A surface rich in alanine gives a binder only shallow relief to grip, and acidic side chains scattered across it are costly to bury without hydrogen-bond partners. This is the problem posed by a largely helical site on a winged helix DNA-binding domain-containing protein from Microbacterium. The binder is a nanobody of 114 residues, numbered sequentially along the chain, as is the target. All structures and outcomes here are computed predictions, untested by experiment.

Target sequence: MSDVARFLPLSHRSPDDVTTPDRRAQIAALLALAAPVFDAASSDRRRAFLDEAGLSRDIGGGAALGEVADEIAQGRRRSIRELTAVTRAYLGLPGDRPPLPFDIAGAVALAAGAKAPFARRAAIAGHTVRATDAGWTFGRGPEISASADDIVAFLTGVSDTPPRRTRIS

Starting nanobody: QVQLVETGGGLVQPGGSLRLSCTASGFTLELYITTWYRQAPGKQRELVAVIVAGSSYTNYTDSVRGRFTISRDNTKNMVYLQMNSLKPEDTAVYYCNVLSLGSWGQGTQVTVSS

The predicted pose of the binder on its target:
Amino acid sequence: MSDVARFLPLSHRSPDDVTTPDRRAQIAALLALAAPVFDAASSDRRRAFLDEAGLSRDIGGGAALGEVADEIAQGRRRSIRELTAVTRAYLGLPGDRPPLPFDIAGAVALAAGAKAPFARRAAIAGHTVRATDAGWTFGRGPEISASADDIVAFLTGVSDTPPRRTRIS
Amino acid sequence: QVQLVETGGGLVQPGGSLRLSCTASGFTLELYITTWYRQAPGKQRELVAVIVAGSSYTNYTDSVRGRFTISRDNTKNMVYLQMNSLKPEDTAVYYCNVLSLGSWGQGTQVTVSS
């Protein structure tokens, strides 16, 4: 089971778990999920995806997304910043795309929660943030919630819609 | 010459299990991302599971998470899909695929029916 990116409540992880994991496999897996939608998209939409993902230089003129994914999986180590960029691009794909894998969504939400512009960090400060469809939460305080995709979209700037108060409070 | 062959499909009752195998010839599966897709009659192919090259990282579509397990045996140049707790909606032709090579197998039918 892939548990490296599984996001437990951040405040409960030990400091020894704060090593920076290599994100190559997560990026490659996310590109595999994107490939059917990407390959069917217009050239303008494919270019927008590659620009947002930071992959424009990796795809010379027409390489299939699967070729890029294999190169990434077997290439240099990749950072959470790079995974976040691919995740932003994925969330921007049109059409019927699968939800983010829970481990990717958790890792990106954690990183974005720490590095997002002040206004976005402030919107979640003092709250417990719950992903309604995933098995993770973070923070402390009154609960706000959204889907994992929506939380990531908000924290990374893809969407301006913040998590909302959980109705059962 | 690059070929993928799926085996292990069949008829099974709801709640049952099957293990699909994908055998590669002409290339080494360990070096590539391998996916399982499935296609039900009248529907588009959908991704089921992925295993990433050079690692043991796997991921699944939500509808099969916790029930299906993808794995690779590098010594046999094979990828497997262990399918447990099968449901009628899992009925489909299952294909293994190597995205970067555009290689697909012929598929193996899985039918889940009482």

Every mutation is in the binder. Each mutant is built on the working design, the best one so far, and is compared with it.

## Mutant 1: Ile33Phe

Ile33, in CDR1, packs against target Ala28, Ala69 and Asp70, and its backbone hydrogen-bonds to Asp70. Against the target, Ile33Phe makes for a much worse predicted binder. No reliable binding mode emerges, perhaps because a rigid ring does not fit so close to the target helices. The starting design is retained.

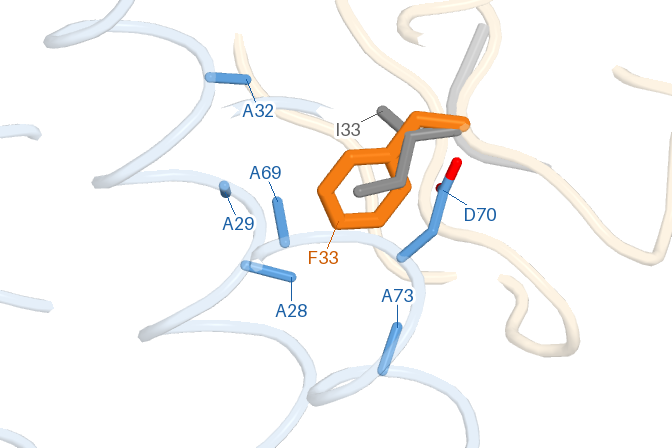
Ile33Phe overlaid on the earlier pose near target Ala28, Ala69 and Asp70, with the old side chain gray, the new one orange and target residues blue. Here and below, any dashes link polar atoms that lie close in one sampled model; some don't hold up in repeat predictions, and the text doesn't count them.

## Mutant 2: Leu31Ile and Tyr32His

In CDR1, the backbone of Leu31 hydrogen-bonds to target Gln74, while Tyr32 only grazes Asp70. In silico, Leu31Ile with Tyr32His should raise affinity for the target. Ile31 keeps the backbone bond and adds packing against Gln74, and His32 hydrogen-bonds to Asp70. Binder Leu99 also gains contact with target Gly66, while Ser100 stops packing against Asp70. An imidazole is a plausible partner for a carboxylate, but either mutation could be responsible. Both enter the working design.

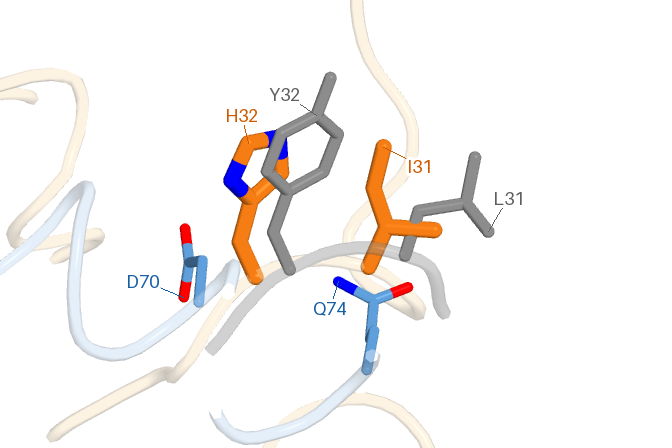
Leu31Ile and Tyr32His beside target Asp70 and Gln74.

## Mutant 3: Ser100Asp

Ser100, in CDR3, lies against target Gly66 and Glu67 and hydrogen-bonds to Asp70. Ser100Asp is predicted to weaken binding sharply. The model cannot place this mutant with confidence. The likely cause is that a hydroxyl donor gives way to a negative charge beside the target's Glu67 and Asp70. Serine stays.

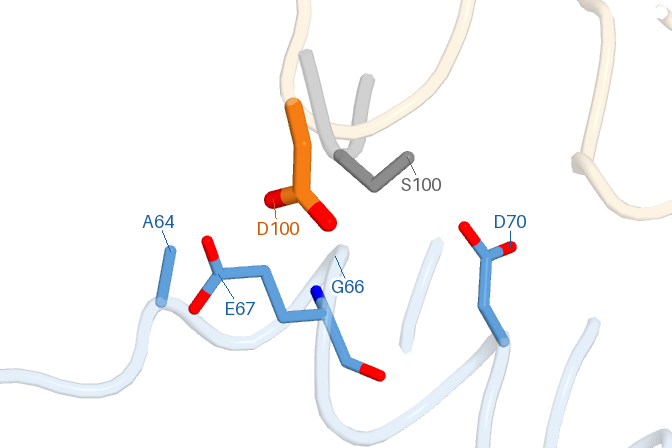
Ser100Asp overlaid on the earlier pose near target Gly66, Glu67 and Asp70.

## Mutant 4: Ala53Ser and Ser100Gly

Ala53, in CDR2, brushes target Asp70, Ala73 and Gln74, and Ser100 contacts Gly66, Glu67 and Asp70. The model indicates that Ala53Ser with Ser100Gly weakens the interface. Ser53 is as peripheral as the alanine, whereas Gly100 retains only a faint contact with Gly66. Loss of the hydroxyl that bonds to Asp70 is the more obvious explanation, although the two effects are not separated. Neither mutation is kept.

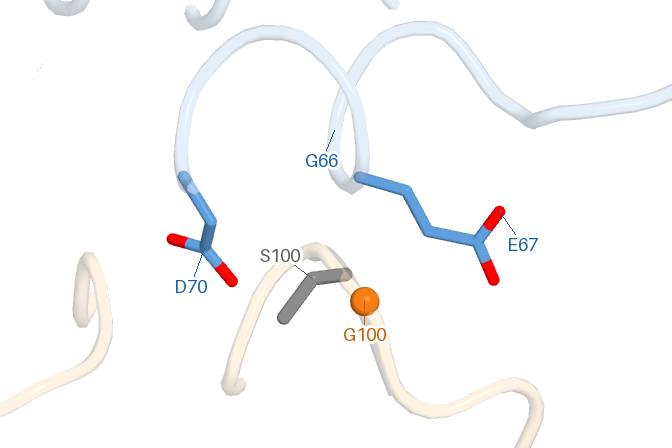
Ser100Gly beside target Gly66, Glu67 and Asp70.

## Mutant 5: Ile33Tyr and Ala53Arg

Ile33 rests on target Ala28 and Ala69 with its backbone bonded to Asp70, and Ala53 sits at the margin of Asp70, Ala73 and Gln74. Upon Ile33Tyr and Ala53Arg, the complex is expected to form far less readily. No dependable pose is found. Arginine might complement an acidic surface, but both replacements add bulk, and the earlier phenylalanine result suggests that a ring at position 33 could be enough to disrupt the fit. The pair is discarded.

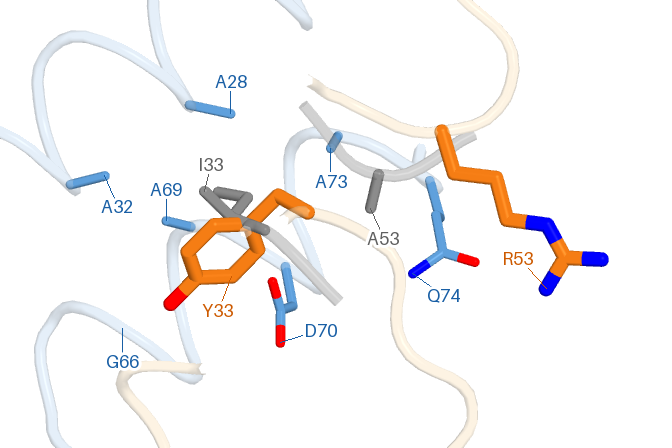
Ile33Tyr and Ala53Arg overlaid on the earlier pose near target Ala28, Ala69, Asp70, Ala73 and Gln74.

## Mutant 6: Ile33Val and Tyr57Ile

Ile33 packs against target Ala28 and Ala69. Tyr57, in CDR2, covers Ala25, Gln26, Ala29 and Asp103 and hydrogen-bonds to Asp103. Carrying Ile33Val and Tyr57Ile, the nanobody is predicted to bind worse than the working design. Val33 keeps Ala69 and the backbone bond to Asp70, but Ile57 reaches only Ala25, and the pose shifts. Binder Val52 moves from target Ala29 to Ala73, Asp62 bonds to the backbone of target Phe102, and Arg65 meets target Asp103. These contacts apparently fail to offset the lost packing and tyrosine hydroxyl. Both mutations are dropped.

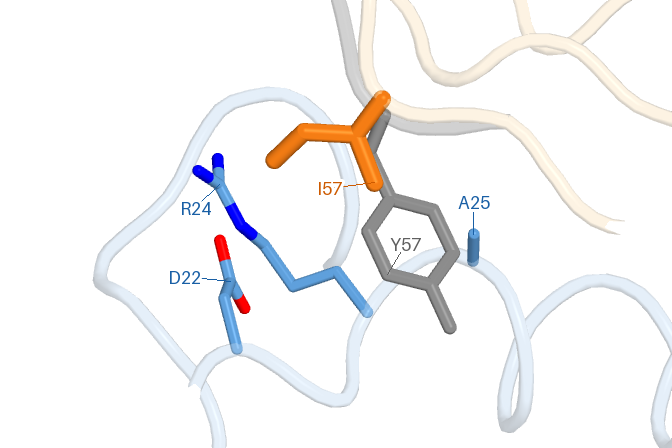
Tyr57Ile near target Asp22, Arg24 and Ala25, with the old binder overlaid on the new pose.

## Mutant 7: Ser100Ile

Ser100 combines packing on target Gly66 and Glu67 with a hydrogen bond to Asp70. Against the target, Ser100Ile makes for a worse binder in the model. Ile100 preserves the packing but cannot form the bond. Together with the aspartate and glycine mutants, this suggests that the position needs a donor for Asp70. Serine is again retained.

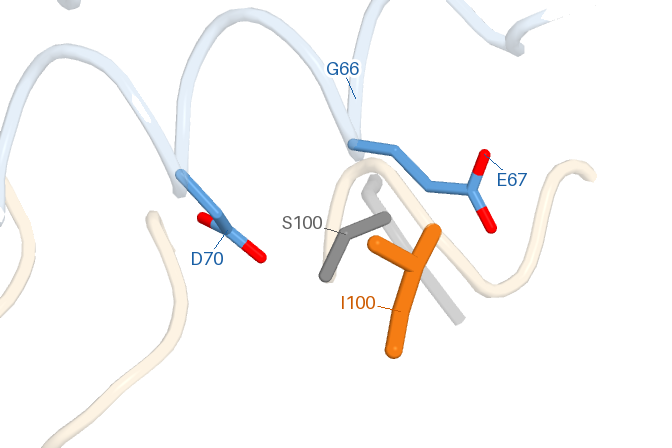
Ser100Ile beside target Gly66, Glu67 and Asp70.

## Mutant 8: Ile31Pro and Leu99Asn

Ile31 packs against target Gln74 and bonds to it through the backbone, while Leu99, in CDR3, contacts Ala32, Ala35 and Gly66. In silico, Ile31Pro with Leu99Asn should increase affinity. Pro31 makes only glancing contact with Asp70 and Gln74. Asn99 remains against Ala35 and hydrogen-bonds to the backbone of Ala32, and binder Leu47 gains packing on target Pro98. The amide may suit the accessible backbone of an alanine-rich helix, and proline may stiffen CDR1, but neither is tested alone. Both are carried forward.

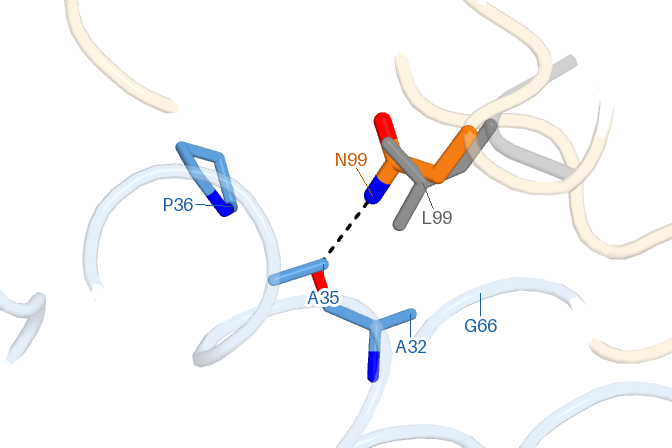
Leu99Asn among target Ala32, Ala35, Pro36 and Gly66.

## Mutant 9: Tyr57Gln

Tyr57 spans target Ala25, Gln26 and Ala29 and hydrogen-bonds to Asp103. Tyr57Gln is computed to weaken binding greatly. The mutant has no well-defined placement on the target. Glutamine can donate hydrogen bonds but, like isoleucine, lacks the broad ring, so the position probably depends on tyrosine's combination of flat surface and reach. Tyrosine remains.

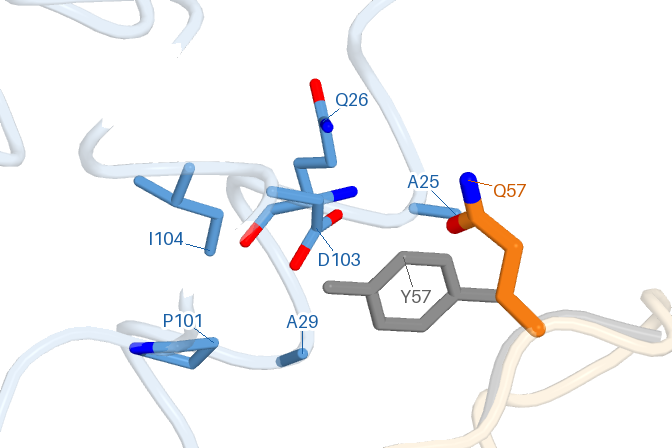
Tyr57Gln overlaid on the earlier pose near target Ala25, Gln26, Ala29 and Asp103.

## Mutant 10: Ala53Ile and Ser100Gly

Ala53 lightly touches target Ala73 and Gln74, and Ser100 retains its contacts with Gly66, Glu67 and Asp70. According to the model, Ala53Ile with Ser100Gly severely weakens the interface. Ile53 finds no consistent partner, and Gly100 merely skims Gly66. Binder Asn99 trades target Ala32 and Ala35 for packing on Gly66, and Pro31 settles against Gln74. The missing serine bond probably contributes again. The drop exceeds that of mutant 4, but both residue 53 and the background differ. Neither mutation is adopted.

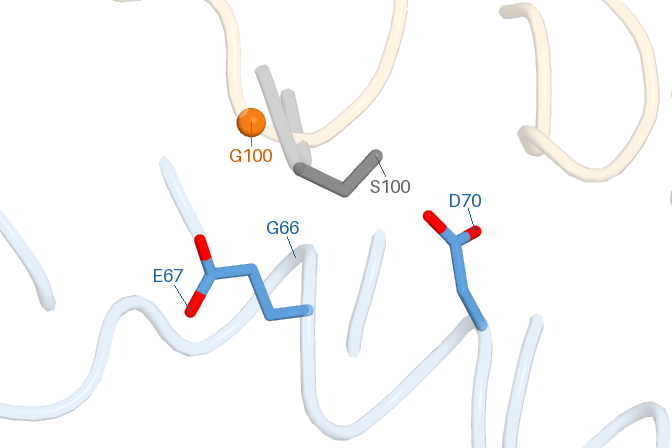
Ser100Gly near target Gly66, Glu67 and Asp70.

## Mutant 11: Ile33Thr

Ile33 now packs against target Ala28, Ala32 and Ala69, and only its backbone bonds to Asp70. Upon Ile33Thr, the complex is predicted to form more readily. Thr33 gives up that packing but engages Asp70 through both backbone and hydroxyl. Binder Ala53 comes to rest on Asp70, Asn99 switches from target Ala32 and Ala35 to a bond with the Gly66 backbone, and Leu47 leaves target Pro98. A compact donor for the carboxylate appears to be worth more here than hydrophobic contact. Thr33 joins the working design.

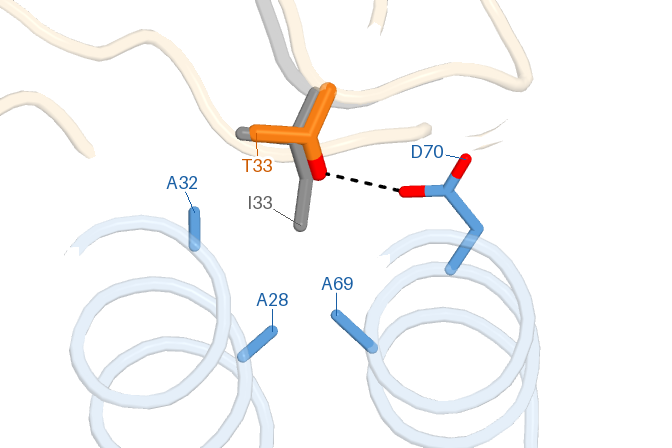
Ile33Thr among target Ala28, Ala32, Ala69 and Asp70.

## Mutant 12: Thr33Val and Asn99Asp

Thr33 hydrogen-bonds to target Asp70, and Asn99 packs against Gly66 and bonds to its backbone. Carrying Thr33Val and Asn99Asp, the nanobody is expected to bind far worse than the working design. The prediction does not settle on a credible complex. Both replacements roughly preserve shape while removing a donor, and Asp99 also brings negative charge near target Asp39. Either could account for the loss, and both are rejected.

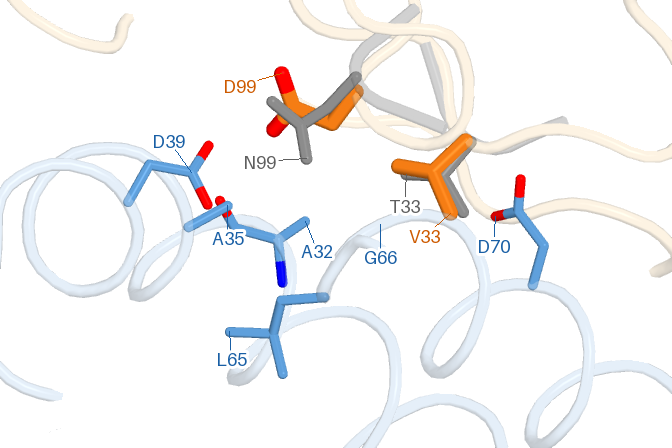
Thr33Val and Asn99Asp overlaid on the earlier pose near target Asp39, Gly66 and Asp70.

## Mutant 13: His32Tyr and Asn99Gly

His32 hydrogen-bonds to target Asp70, and Asn99 to the backbone of Gly66. Against the target, His32Tyr with Asn99Gly makes for a much poorer predicted binder. The restored Tyr32 again barely reaches Asp70, and Gly99 has no stable contact. New packing of binder Val52 on target Ala28 evidently does not compensate. Polar anchors disappear from both CDR1 and CDR3, and their shares of the loss are unresolved. The working design stands.

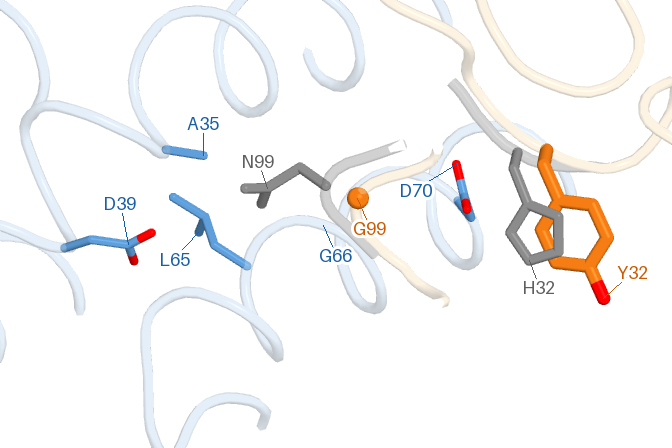
His32Tyr and Asn99Gly near target Asp39, Gly66 and Asp70.

## Mutant 14: Thr35Ile

Thr35, at the end of CDR1, has no persistent contact with the target. In silico, Thr35Ile should leave affinity about the same. Ile35 packs against target Ala32, but binder Asn99 loses its bond to the Gly66 backbone, and the two changes may cancel. The mutation is not carried forward.

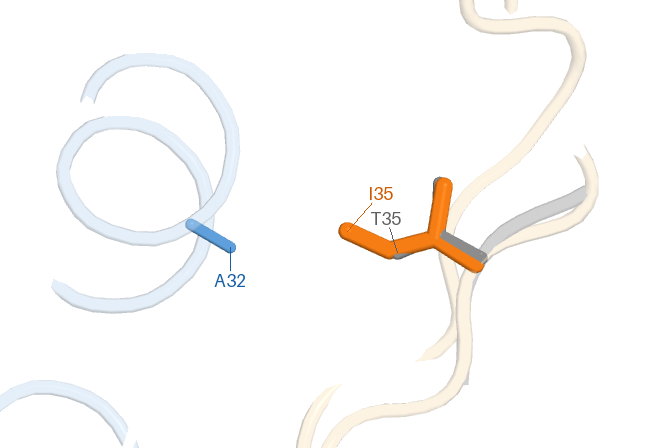
Thr35Ile beside target Ala32.

## Mutant 15: Thr33Leu

Thr33 holds target Asp70 through its hydroxyl and backbone. Thr33Leu is predicted to weaken binding substantially. Leu33 keeps the backbone bond and packs against Ala28 and Ala32, but the hydroxyl bond is gone and binder Ala53 loses its packing on Asp70. As with isoleucine, covering the target's alanines seems a poor substitute for pairing with its carboxylate. Threonine is kept.

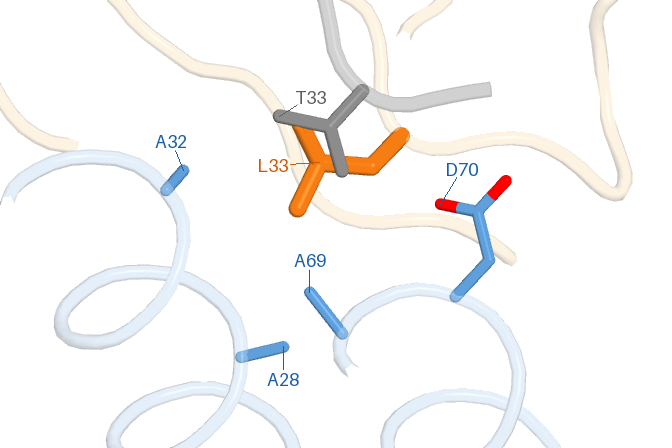
Thr33Leu among target Ala28, Ala32, Ala69 and Asp70.

## Mutant 16: Thr33Lys

Thr33 supplies a short, neutral hydrogen-bond partner for target Asp70. The model indicates that Thr33Lys greatly weakens the interface. No trustworthy binding geometry results. Lysine could in principle form a salt bridge, but it is probably too long for a space bounded by target Ala28, Ala32 and Ala69, consistent with the aromatic mutants. The working design is unchanged.

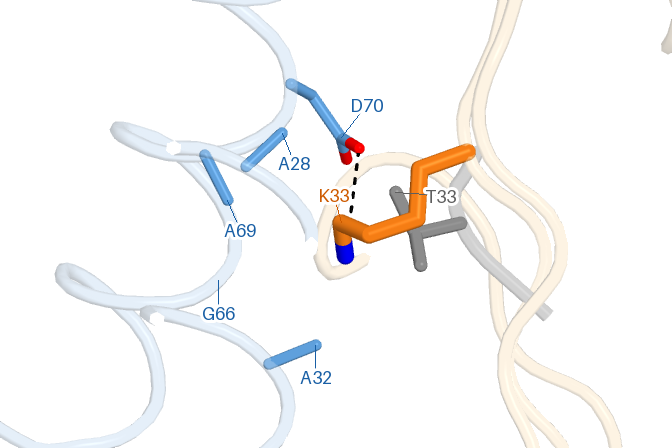
Thr33Lys overlaid on the earlier pose near target Ala28, Ala32, Ala69 and Asp70.

## Mutant 17: Asn59Val

Asn59, in CDR2, packs against target Pro101 and hydrogen-bonds to Asp103. Upon Asn59Val, the complex is expected to form more readily. Val59 forfeits the bond but packs against both Leu33 and Pro101 of the target, and binder Asn99 gains a hydrogen bond to target Asp39. Valine probably suits this nonpolar patch, and Asp103 still has a partner in binder Tyr57. The mutation is adopted.

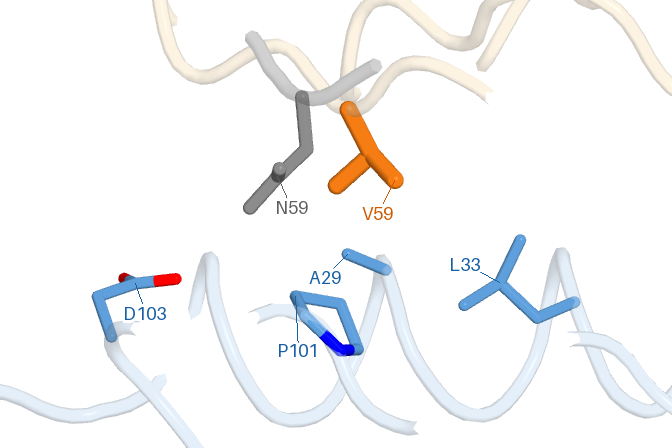
Asn59Val among target Ala29, Leu33, Pro101 and Asp103.

## The resulting design and the needs of the site

Mutant 17 is the best design overall. It differs from the start by Leu31Pro, Tyr32His, Ile33Thr, Asn59Val and Leu99Asn, and is predicted to bind far better, with a confidently modelled interface.

Final nanobody: QVQLVETGGGLVQPGGSLRLSCTASGFTLEPHTTTWYRQAPGKQRELVAVIVAGSSYTVYTDSVRGRFTISRDNTKNMVYLQMNSLKPEDTAVYYCNVNSLGSWGQGTQVTVSS

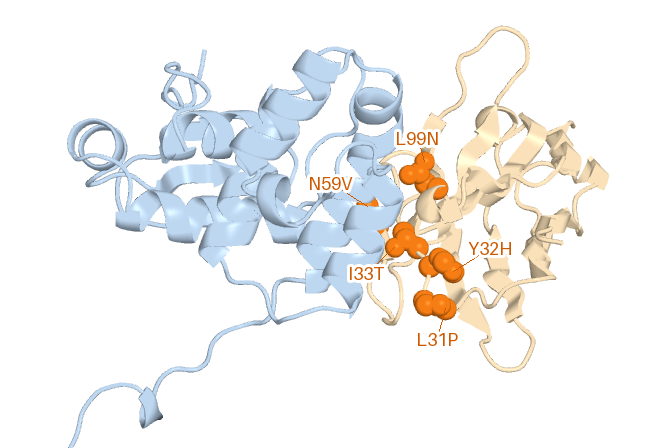
The final complex, with the target pale blue, the binder pale orange and the side chains that differ from the start shown as orange spheres.

The predictions favor compact hydrogen-bond donors around target Asp70, supplied by binder His32, Thr33 and Ser100, with Ala53 packed alongside. Single mutations support the hydroxyls at positions 33 and 100, whereas His32 is only ever changed together with another residue. The same caveat applies to Asn99, which bonds to target Asp39 and the Gly66 backbone, and to Pro31, whose backbone bonds to Gln74 in the final model.

Elsewhere the predictions favor close packing. Binder Tyr57 lays its ring over target Ala25, Gln26 and Ala29 while bonding to Asp103, and Val59 provides a small hydrophobe for target Leu33 and Pro101. Binder Val52 rests on target Ala25 and Ala29, while framework Tyr37, Leu47 and Arg65 meet target Pro36, Leu33 and Phe102, respectively.

The predictions disfavor aromatic, long or purely hydrophobic replacements for Thr33, loss of the Ser100 hydroxyl, and removal of the Tyr57 ring. Acidic residues at positions 99 and 100, glycine at 99 and bulky residues at 53 are also best avoided, although of these only Asp100 is tested on its own.